Substitutions in a minibinder against an N-terminal E2 ubiquitin-conjugating enzyme

A phenylalanine in a surface loop, with a proline on one side and an aspartate on the other, is the landmark of this site on an N-terminal E2 ubiquitin-conjugating enzyme from Pancrustacea. A 64-residue minibinder faces it with two helices. All structures and binding effects here are computed rather than measured, and could be mistaken.

Target sequence: MSSVGRSMSKLSPSERRLQKELMSLIREPPPGVVVDSDQGENLSLWTINMTGAEGTLYEGEHFTLQFKFSPKYPFDSPEVTFIGPNIPVHPHVYSNGHICLSILTDDWSPALSVQTVCLSIVSMLSSCKEKKRPPDNSFYVKTCNKNPKKTKWWYHDDTV

Starting binder sequence: GPSRRQKLVRRIFSIISGIYDIMIERARRRGDRRLYDRLKDMSDDFALFMWDLHMEVYEEDRRQ

Predicted complex (target, then binder):
Amino acid sequence: MSSVGRSMSKLSPSERRLQKELMSLIREPPPGVVVDSDQGENLSLWTINMTGAEGTLYEGEHFTLQFKFSPKYPFDSPEVTFIGPNIPVHPHVYSNGHICLSILTDDWSPALSVQTVCLSIVSMLSSCKEKKRPPDNSFYVKTCNKNPKKTKWWYHDDTV
Amino acid sequence: GPSRRQKLVRRIFSIISGIYDIMIERARRRGDRRLYDRLKDMSDDFALFMWDLHMEVYEEDRRQ
């Protein structure tokens, strides 16, 4: 009870934004992106199904994304990870589902949206020339935080 | 990627929003419901204002 401090009839600005984005995504989904049929009423946790684009290394493959939103969305970026049994093998996708994409961290803007993030991930997958894990995958997976927004892409931010 | 001004708006929002969070939690712990409700409304109004400001900066940056 204490964690819900306000009237249930009044949505926050963040919740209103998320509700609008969710309905838009359901009504007009981008190609290869669909909100999971079991998506519940919890606006802070979304499940989105993604299909690899035709003509790419991921053609016919199916992936599941989880989006978690803080109460300060859209000023806080969403936490976005691949989940489930089919995590794509990609140089920017760790085996635990964490995604190395700058718009999810330093390049996030409140002007971006869940749709924009989904399209960026489709683009990232579609541009892949070779299916491989990041070179630091084993180390990262053993040492990372479970929240990818709080984990740097490099253990040390060096470019050697 | 975001411009310097866009990043500044995000930083200002983060700082002031954090201050609201502290004040709201203090009011909650003390059981001061009237202050709690007022602070939540002010925090929501601030978020809407900062969103409008961010979009003005974003659109201006796109035109350059």
């Amino acid at each position: 009870m204490s964690s819900v401090g306000r009237s249930m009839s009044k949505l926050s600005p963040s919740e209103r934004r998320l509700q609008k984005e969710l309905m838009s995504l359901i009504r007009e989904p981008p190609p290869g992106v669909v909100v999971d049929s079991d998506q519940g009423e919890n606006l802070s946790l979304w499940t989105i199904n993604m299909t690899g684009a035709e003509g790419t290394l991921y053609e016919g493959e199916h992936f599941t994304l989880q989006f978690k939103f803080s109460p300060k969305y859209p000023f806080d970026s969403p936490e976005v990870t691949f989940i489930g049994p089919n995590i794509p093998v990609h140089p920017h996708v760790y085996s635990n589902g964490h995604i190395c994409l700058s718009i999810l961290t330093d390049d996030w803007s409140p002007a971006l949206s869940v749709q924009t993030v989904c399209l960026s991930i489709v683009s990232m997958l579609s541009s892949c020339k070779e299916k491989k894990r990041p070179p630091d995958n084993s180390f990262y997976v053993k040492t990372c935080n479970k929240n990818p927004k709080k984990t740097k892409w490099w253990y040390h931010d060096d470019t050697v | 990627g975001p411009s310097r001004r866009q990043k500044l708006v995000r930083r200002i929002f983060s700082i002031i929003s954090g201050i609201y969070d502290i004040m709201i939690e203090r009011a909650r712990r003390r059981g001061d419901r009237r202050l709690y409700d007022r602070l939540k409304d002010m925090s929501d109004d601030f978020a809407l204002f900062m969103w409008d400001l961010h979009m003005e900066v974003y659109e201006e940056d796109r035109r350059q």

The landmark is target Phe75. Target residues are always marked as such, and all others belong to the binder. Each candidate is made from the best design so far, the incumbent, and compared with it.

1. Lys40, in helix 2, makes no lasting contact with the target. Is the p.Lys40Ser candidate predicted to bind more strongly than the starting design? Result: No, it appears to bind far more weakly. No reliable bound arrangement emerges, and the contacts do not explain why. Serine favors helices less than lysine does, so the binder's own fold may suffer.

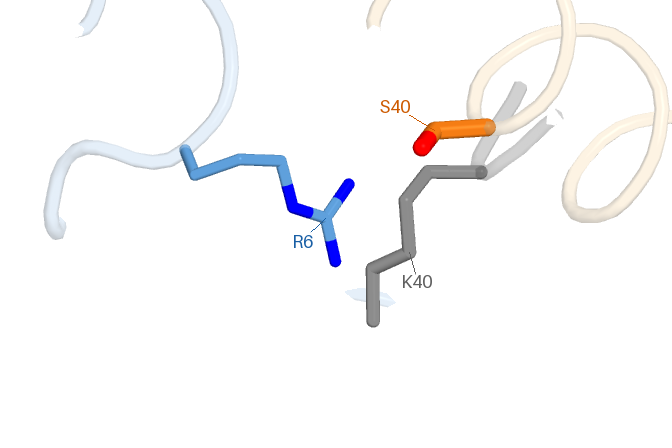
The p.Lys40Ser substitution with target Arg6, showing the old side chain in gray, the new one in orange and the target in blue. Throughout, dashed lines are the polar contacts of just the one model drawn; the text goes by what most predictions agree on, which may be fewer bonds.

2. Lys7, in helix 1, only grazes target Asp106. If we introduce p.Lys7Arg, should we expect the binder to improve? Result: No, expect no meaningful change, so Lys7 stays. The arginine finds no steady partner, and the salt bridge from Asp41 to target Lys10 disappears. Exchanging one positive side chain for another probably matters little at this fringe.

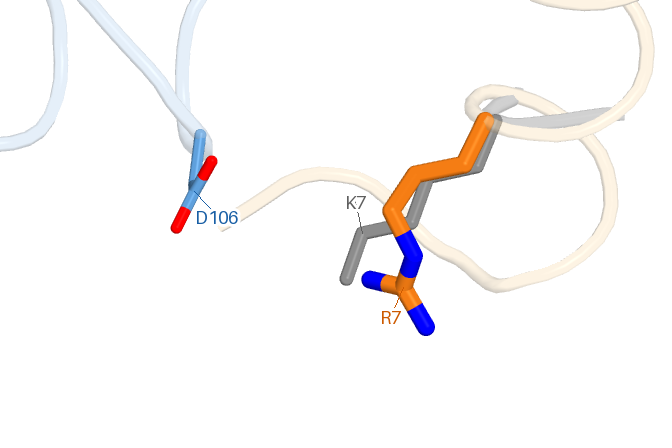
The p.Lys7Arg substitution with target Asp106.

3. Trp51, in helix 2, rests against target Pro74 and Pro110. Would the p.Trp51Leu candidate be predicted to bind more weakly than the incumbent, or more strongly? Result: More strongly, and it becomes the incumbent. Leucine keeps the contact with target Pro74 and trades target Pro110 for target Phe75. A smaller hydrophobic side chain may fit more easily beside that ring.

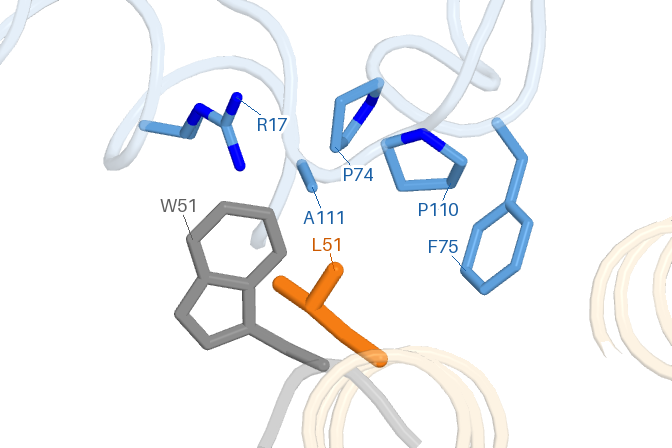
The p.Trp51Leu substitution with target residues including Pro74, Phe75 and Pro110.

4. Asp44, in helix 2, lies against target Pro13, itself in a helix. Is the p.Asp44Ser candidate predicted to bind more strongly? Result: No, it appears to bind more weakly. Serine still touches the proline, but Ser17 loses its hydrogen bond to target Lys72. The aspartate may help set the binder's position.

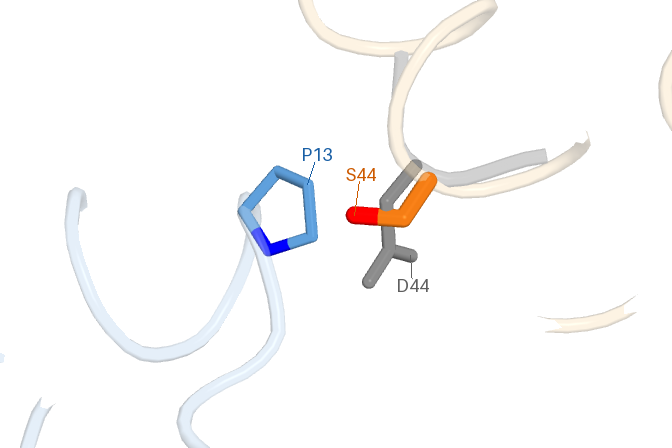
The p.Asp44Ser substitution with target Pro13.

5. Phe13, in helix 1, packs against target Lys72 and Phe75. If we introduce p.Phe13Met, should we expect an improvement? Result: No, expect a steep decline. The candidate cannot be placed on the target with confidence. Methionine is hydrophobic but flexible, and probably cannot replace a flat ring lying against another ring and a lysine's carbon chain.

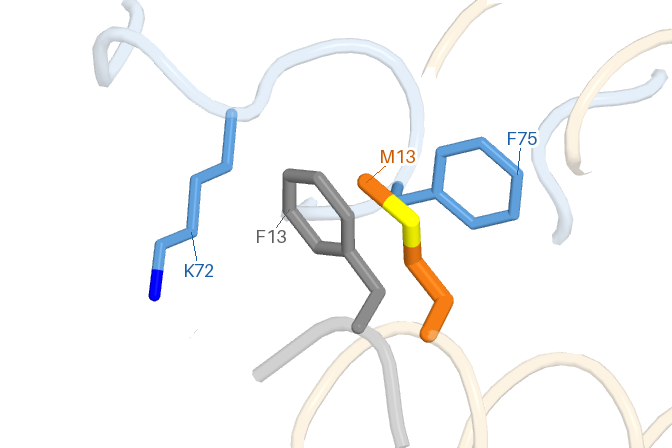
The p.Phe13Met substitution with target Lys72 and Phe75.

6. Met50 reaches target Phe75 from helix 2. Would predicted binding be weaker or stronger with p.Met50Arg? Result: Much weaker, most likely. The modelled complex is too uncertain to assign contacts. A plausible cause is the cost of taking a charged group out of water and into the hydrophobic packing around target Phe75.

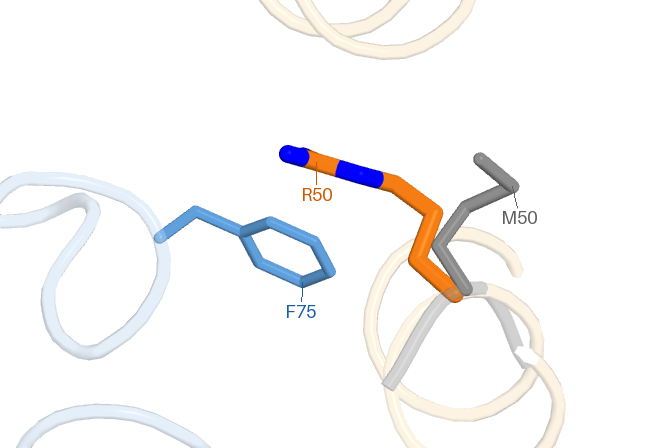
The p.Met50Arg candidate overlaid on the earlier design's pose, with target Phe75.

7. The incumbent still has Phe13 against target Lys72 and Phe75. Is the p.Phe13Ile candidate predicted to bind more strongly? Result: No, it appears to bind far more weakly, with no dependable placement on the target. Branched isoleucine fares like flexible methionine, which suggests that this position needs the ring's shape as well as its hydrophobicity.

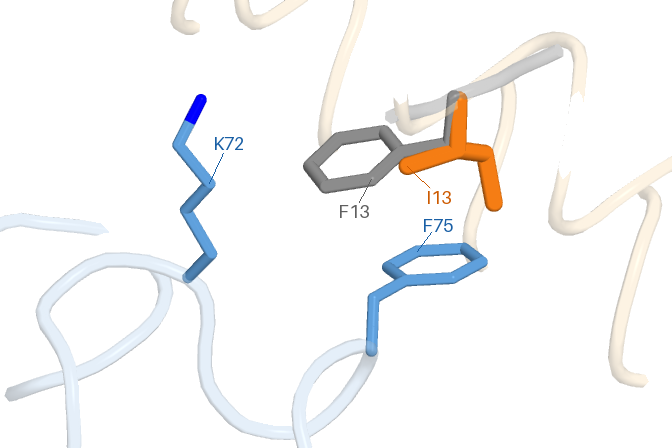
The p.Phe13Ile candidate overlaid on the earlier design's pose, with target Lys72 and Phe75.

8. Asp44 remains in contact with target Pro13. If we introduce p.Asp44Ala, should we expect the binder to improve? Result: No, expect a decline. Alanine keeps the proline contact, and Arg10 gains packing against target Phe75, so the contacts do not account for the loss. Since alanine suits helices well, the missing carboxylate is a likelier cause than a weakened helix.

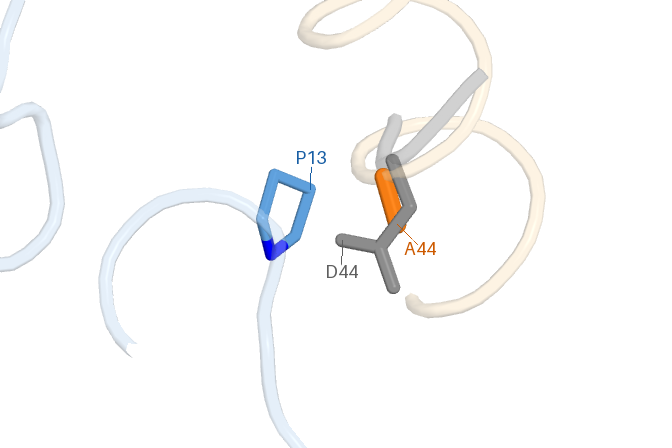
The p.Asp44Ala substitution with target Pro13.

9. Met50 still leans on target Phe75. Would the p.Met50Trp candidate be expected to bind more weakly than the incumbent, or more strongly? Result: Probably neither; they are roughly equal, and Met50 stays. Tryptophan meets the same target ring. Taken with the arginine result, this suggests that the position needs nonpolar character and accepts extra bulk without profiting from it.

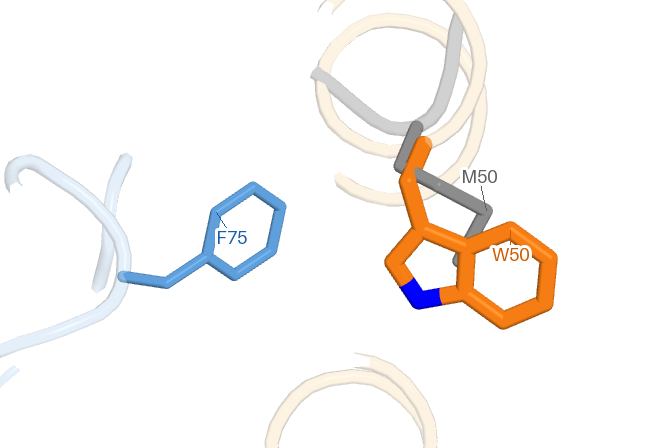
The p.Met50Trp substitution with target Phe75.

10. Arg10, in helix 1, hydrogen-bonds to the backbone of target Phe75 and Trp108 and also packs against the latter. Is the p.Arg10Met candidate predicted to bind more strongly? Result: Yes, it appears to, and it becomes the incumbent, keeping Leu51. Methionine nestles against target Phe75, Trp108, Ser109 and Pro110, while His54 loses its contact with target Phe75. In this largely nonpolar setting, hydrophobic packing may be worth more than hydrogen bonds that require partly burying a charge.

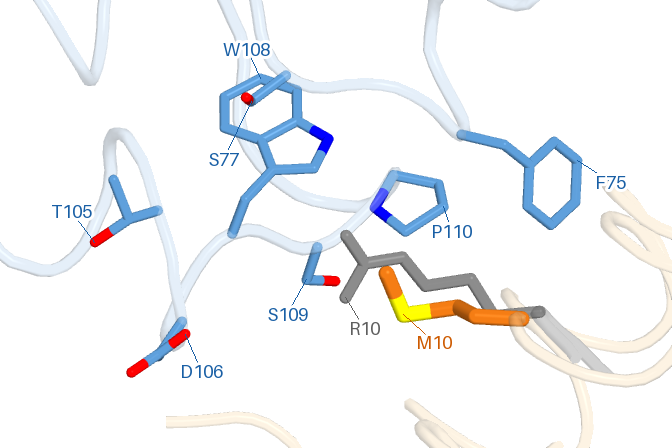
The p.Arg10Met substitution with target residues including Phe75, Trp108, Ser109 and Pro110.

11. In the new incumbent, Phe13 again touches target Lys72 and Phe75. If we introduce p.Phe13Arg, should we expect an improvement? Result: No, expect a large decline. Arginine still reaches target Phe75 but brings a positive charge close to target Lys72. Met10 also loses contact with target Trp108, as does Ala47 with target Pro13. Repulsion probably compounds the loss of the ring.

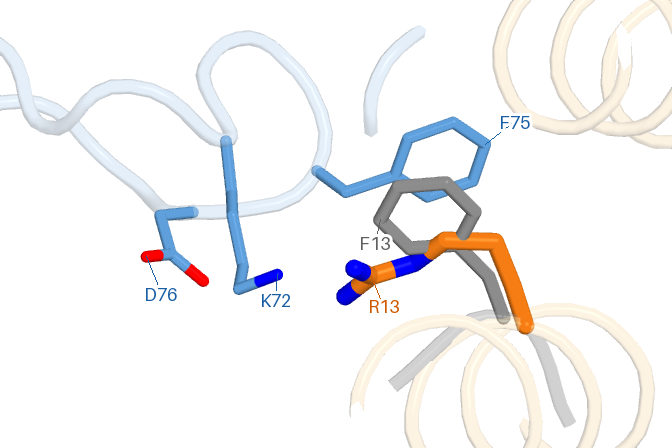
The p.Phe13Arg substitution with target Lys72, Phe75 and Asp76.

12. Asp44 continues to rest on target Pro13. Would predicted binding be weaker or stronger with p.Asp44Glu? Result: Weaker, most likely. Glutamate keeps the proline contact, but Ala47 loses its own, while His54 regains target Phe75. Charge alone seems insufficient. With serine and alanine also falling short, the position may need both aspartate's charge and its short reach.

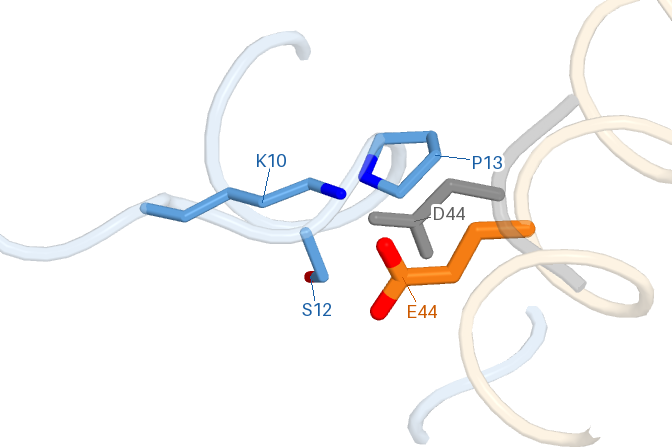
The p.Asp44Glu substitution with target Lys10, Ser12 and Pro13.

13. Ser14, in helix 1, has no consistent partner on the target. Is the p.Ser14His candidate predicted to bind more strongly? Result: Yes, it appears to bind more strongly, and His14 joins Met10 and Leu51 in the incumbent. Histidine lies against target Phe75 and hydrogen-bonds to target Asp76. Its polar ring probably spans a gap that serine cannot, and suits both the aromatic and the acidic neighbor.

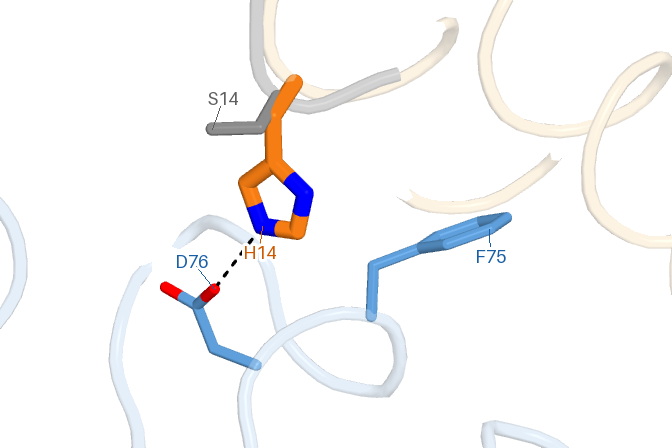
The p.Ser14His substitution with target Phe75 and Asp76.

14. Leu51 now packs against target Phe75. If we introduce p.Leu51Asp, should we expect the binder to improve? Result: No, expect a decline. Aspartate only brushes target Pro74, Phe75 and Pro110. New contacts from Arg28 to target Met1 and from His54 to target Phe75 do not compensate. A short, charged side chain is presumably a poor match for these nonpolar rings.

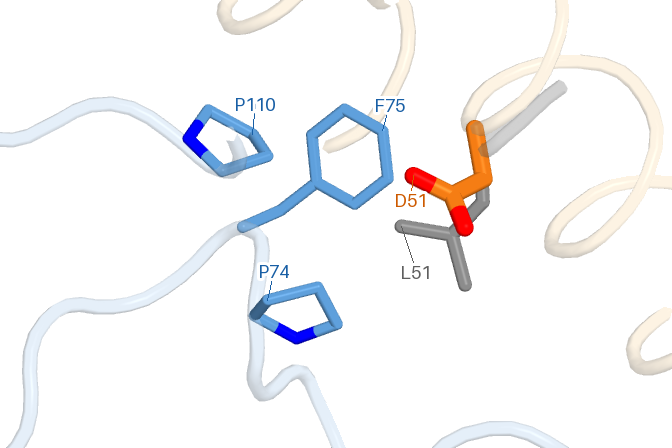
The p.Leu51Asp substitution with target Pro74, Phe75 and Pro110.

15. Phe13, now beside His14, retains its contacts with target Lys72 and Phe75. Would the p.Phe13Asp candidate be predicted to bind more weakly than the incumbent, or more strongly? Result: Far more weakly, and no trustworthy complex emerges. Aspartate could in principle pair with the lysine, but like the other replacements it removes the aromatic surface on which this position seems to depend.

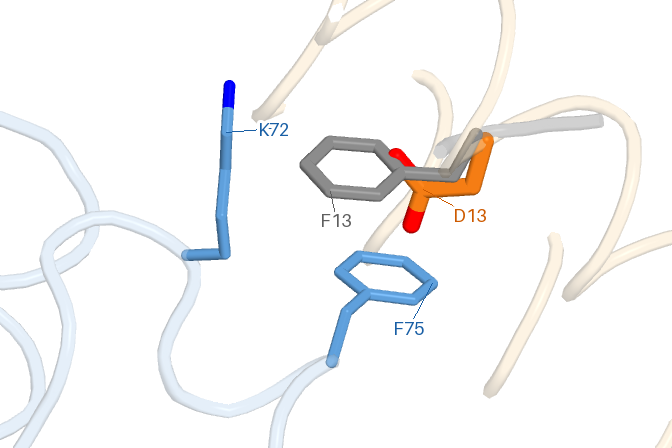
The p.Phe13Asp candidate overlaid on the earlier design's pose, with target Lys72 and Phe75.

16. Leu48, in helix 2, sits against target Pro13. Is the p.Leu48Asp candidate predicted to bind more strongly? Result: No, it appears comparable, and Leu48 stays. Aspartate keeps the proline contact and forms a salt bridge with target Arg16, while Ser17 gains packing and a backbone hydrogen bond with target Lys72. These gains may only offset the lost hydrophobic surface and the cost of stripping water from the charges.

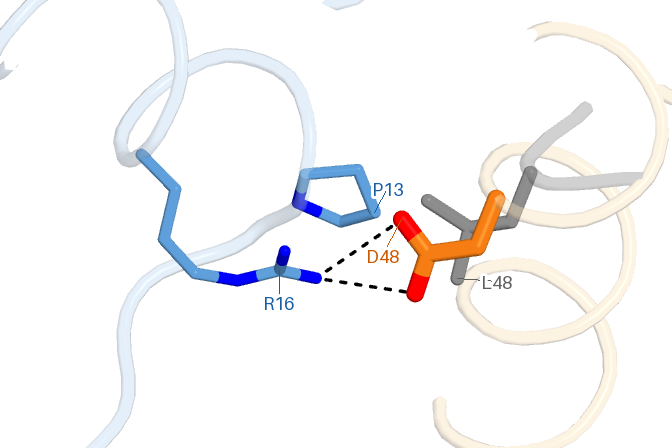
The p.Leu48Asp substitution with target Pro13 and Arg16.

17. Lys7 still makes only glancing contact with target Asp106. If we introduce p.Lys7Arg into the present incumbent, should we expect an improvement? Result: No, expect no meaningful change. This time arginine hydrogen-bonds to the backbone of target Asp106 and forms a salt bridge with target Asp107. The outcome matches that of candidate 2, perhaps because water competes well for polar groups at the rim.

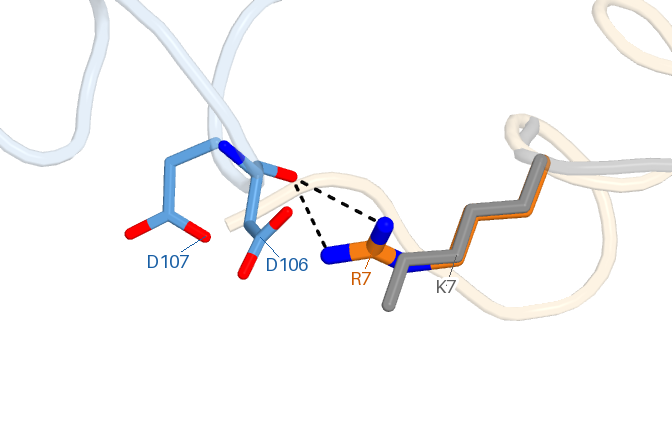
The p.Lys7Arg substitution with target Asp106 and Asp107.

The best design overall is candidate 13, which carries p.Arg10Met + p.Ser14His + p.Trp51Leu. It is predicted to bind far better than the starting design, and its interface is modelled with confidence.

Final binder sequence: GPSRRQKLVMRIFHIISGIYDIMIERARRRGDRRLYDRLKDMSDDFALFMLDLHMEVYEEDRRQ

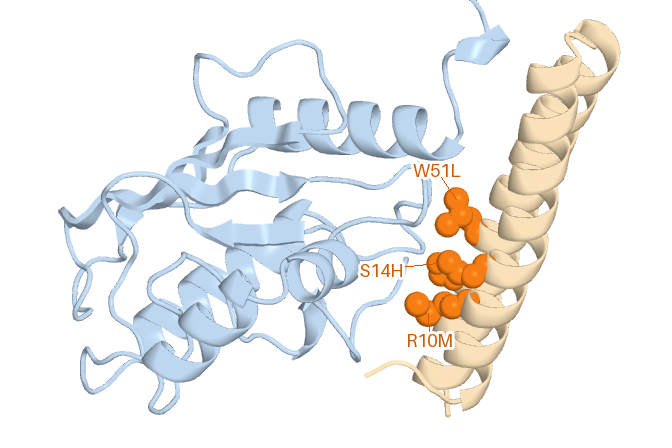
The whole final complex, with the target in pale blue, the binder in pale orange and the side chains that differ from the start as orange spheres.

The predictions favor a binder that surrounds target Phe75 from both helices, using positions 10, 13, 14, 50 and 51. On helix 1, they favor methionine at 10, which also meets target Trp108 and Pro110, phenylalanine at 13, and histidine at 14, which adds a hydrogen bond to target Asp76. On helix 2, they favor nonpolar side chains: methionine or tryptophan at 50, and leucine over tryptophan at 51.

Around this core, aspartate is the preferred residue tried at 44, where it joins Ala47 and Leu48 against target Pro13. Ser17 and Asp21 make polar contacts with target Lys72, and Pro2, His54, Met55 and Tyr58 meet the target loop between Asp107 and Ala111, though no candidate tests these positions.

The predictions argue against replacing Phe13 or Asp44, and against putting charge into the core, as with arginine at 50 or aspartate at 51. Added salt bridges from positions 7 and 48 bring no expected gain. A residue without target contacts is not necessarily free to change either, since serine in place of Lys40 is predicted to be very costly.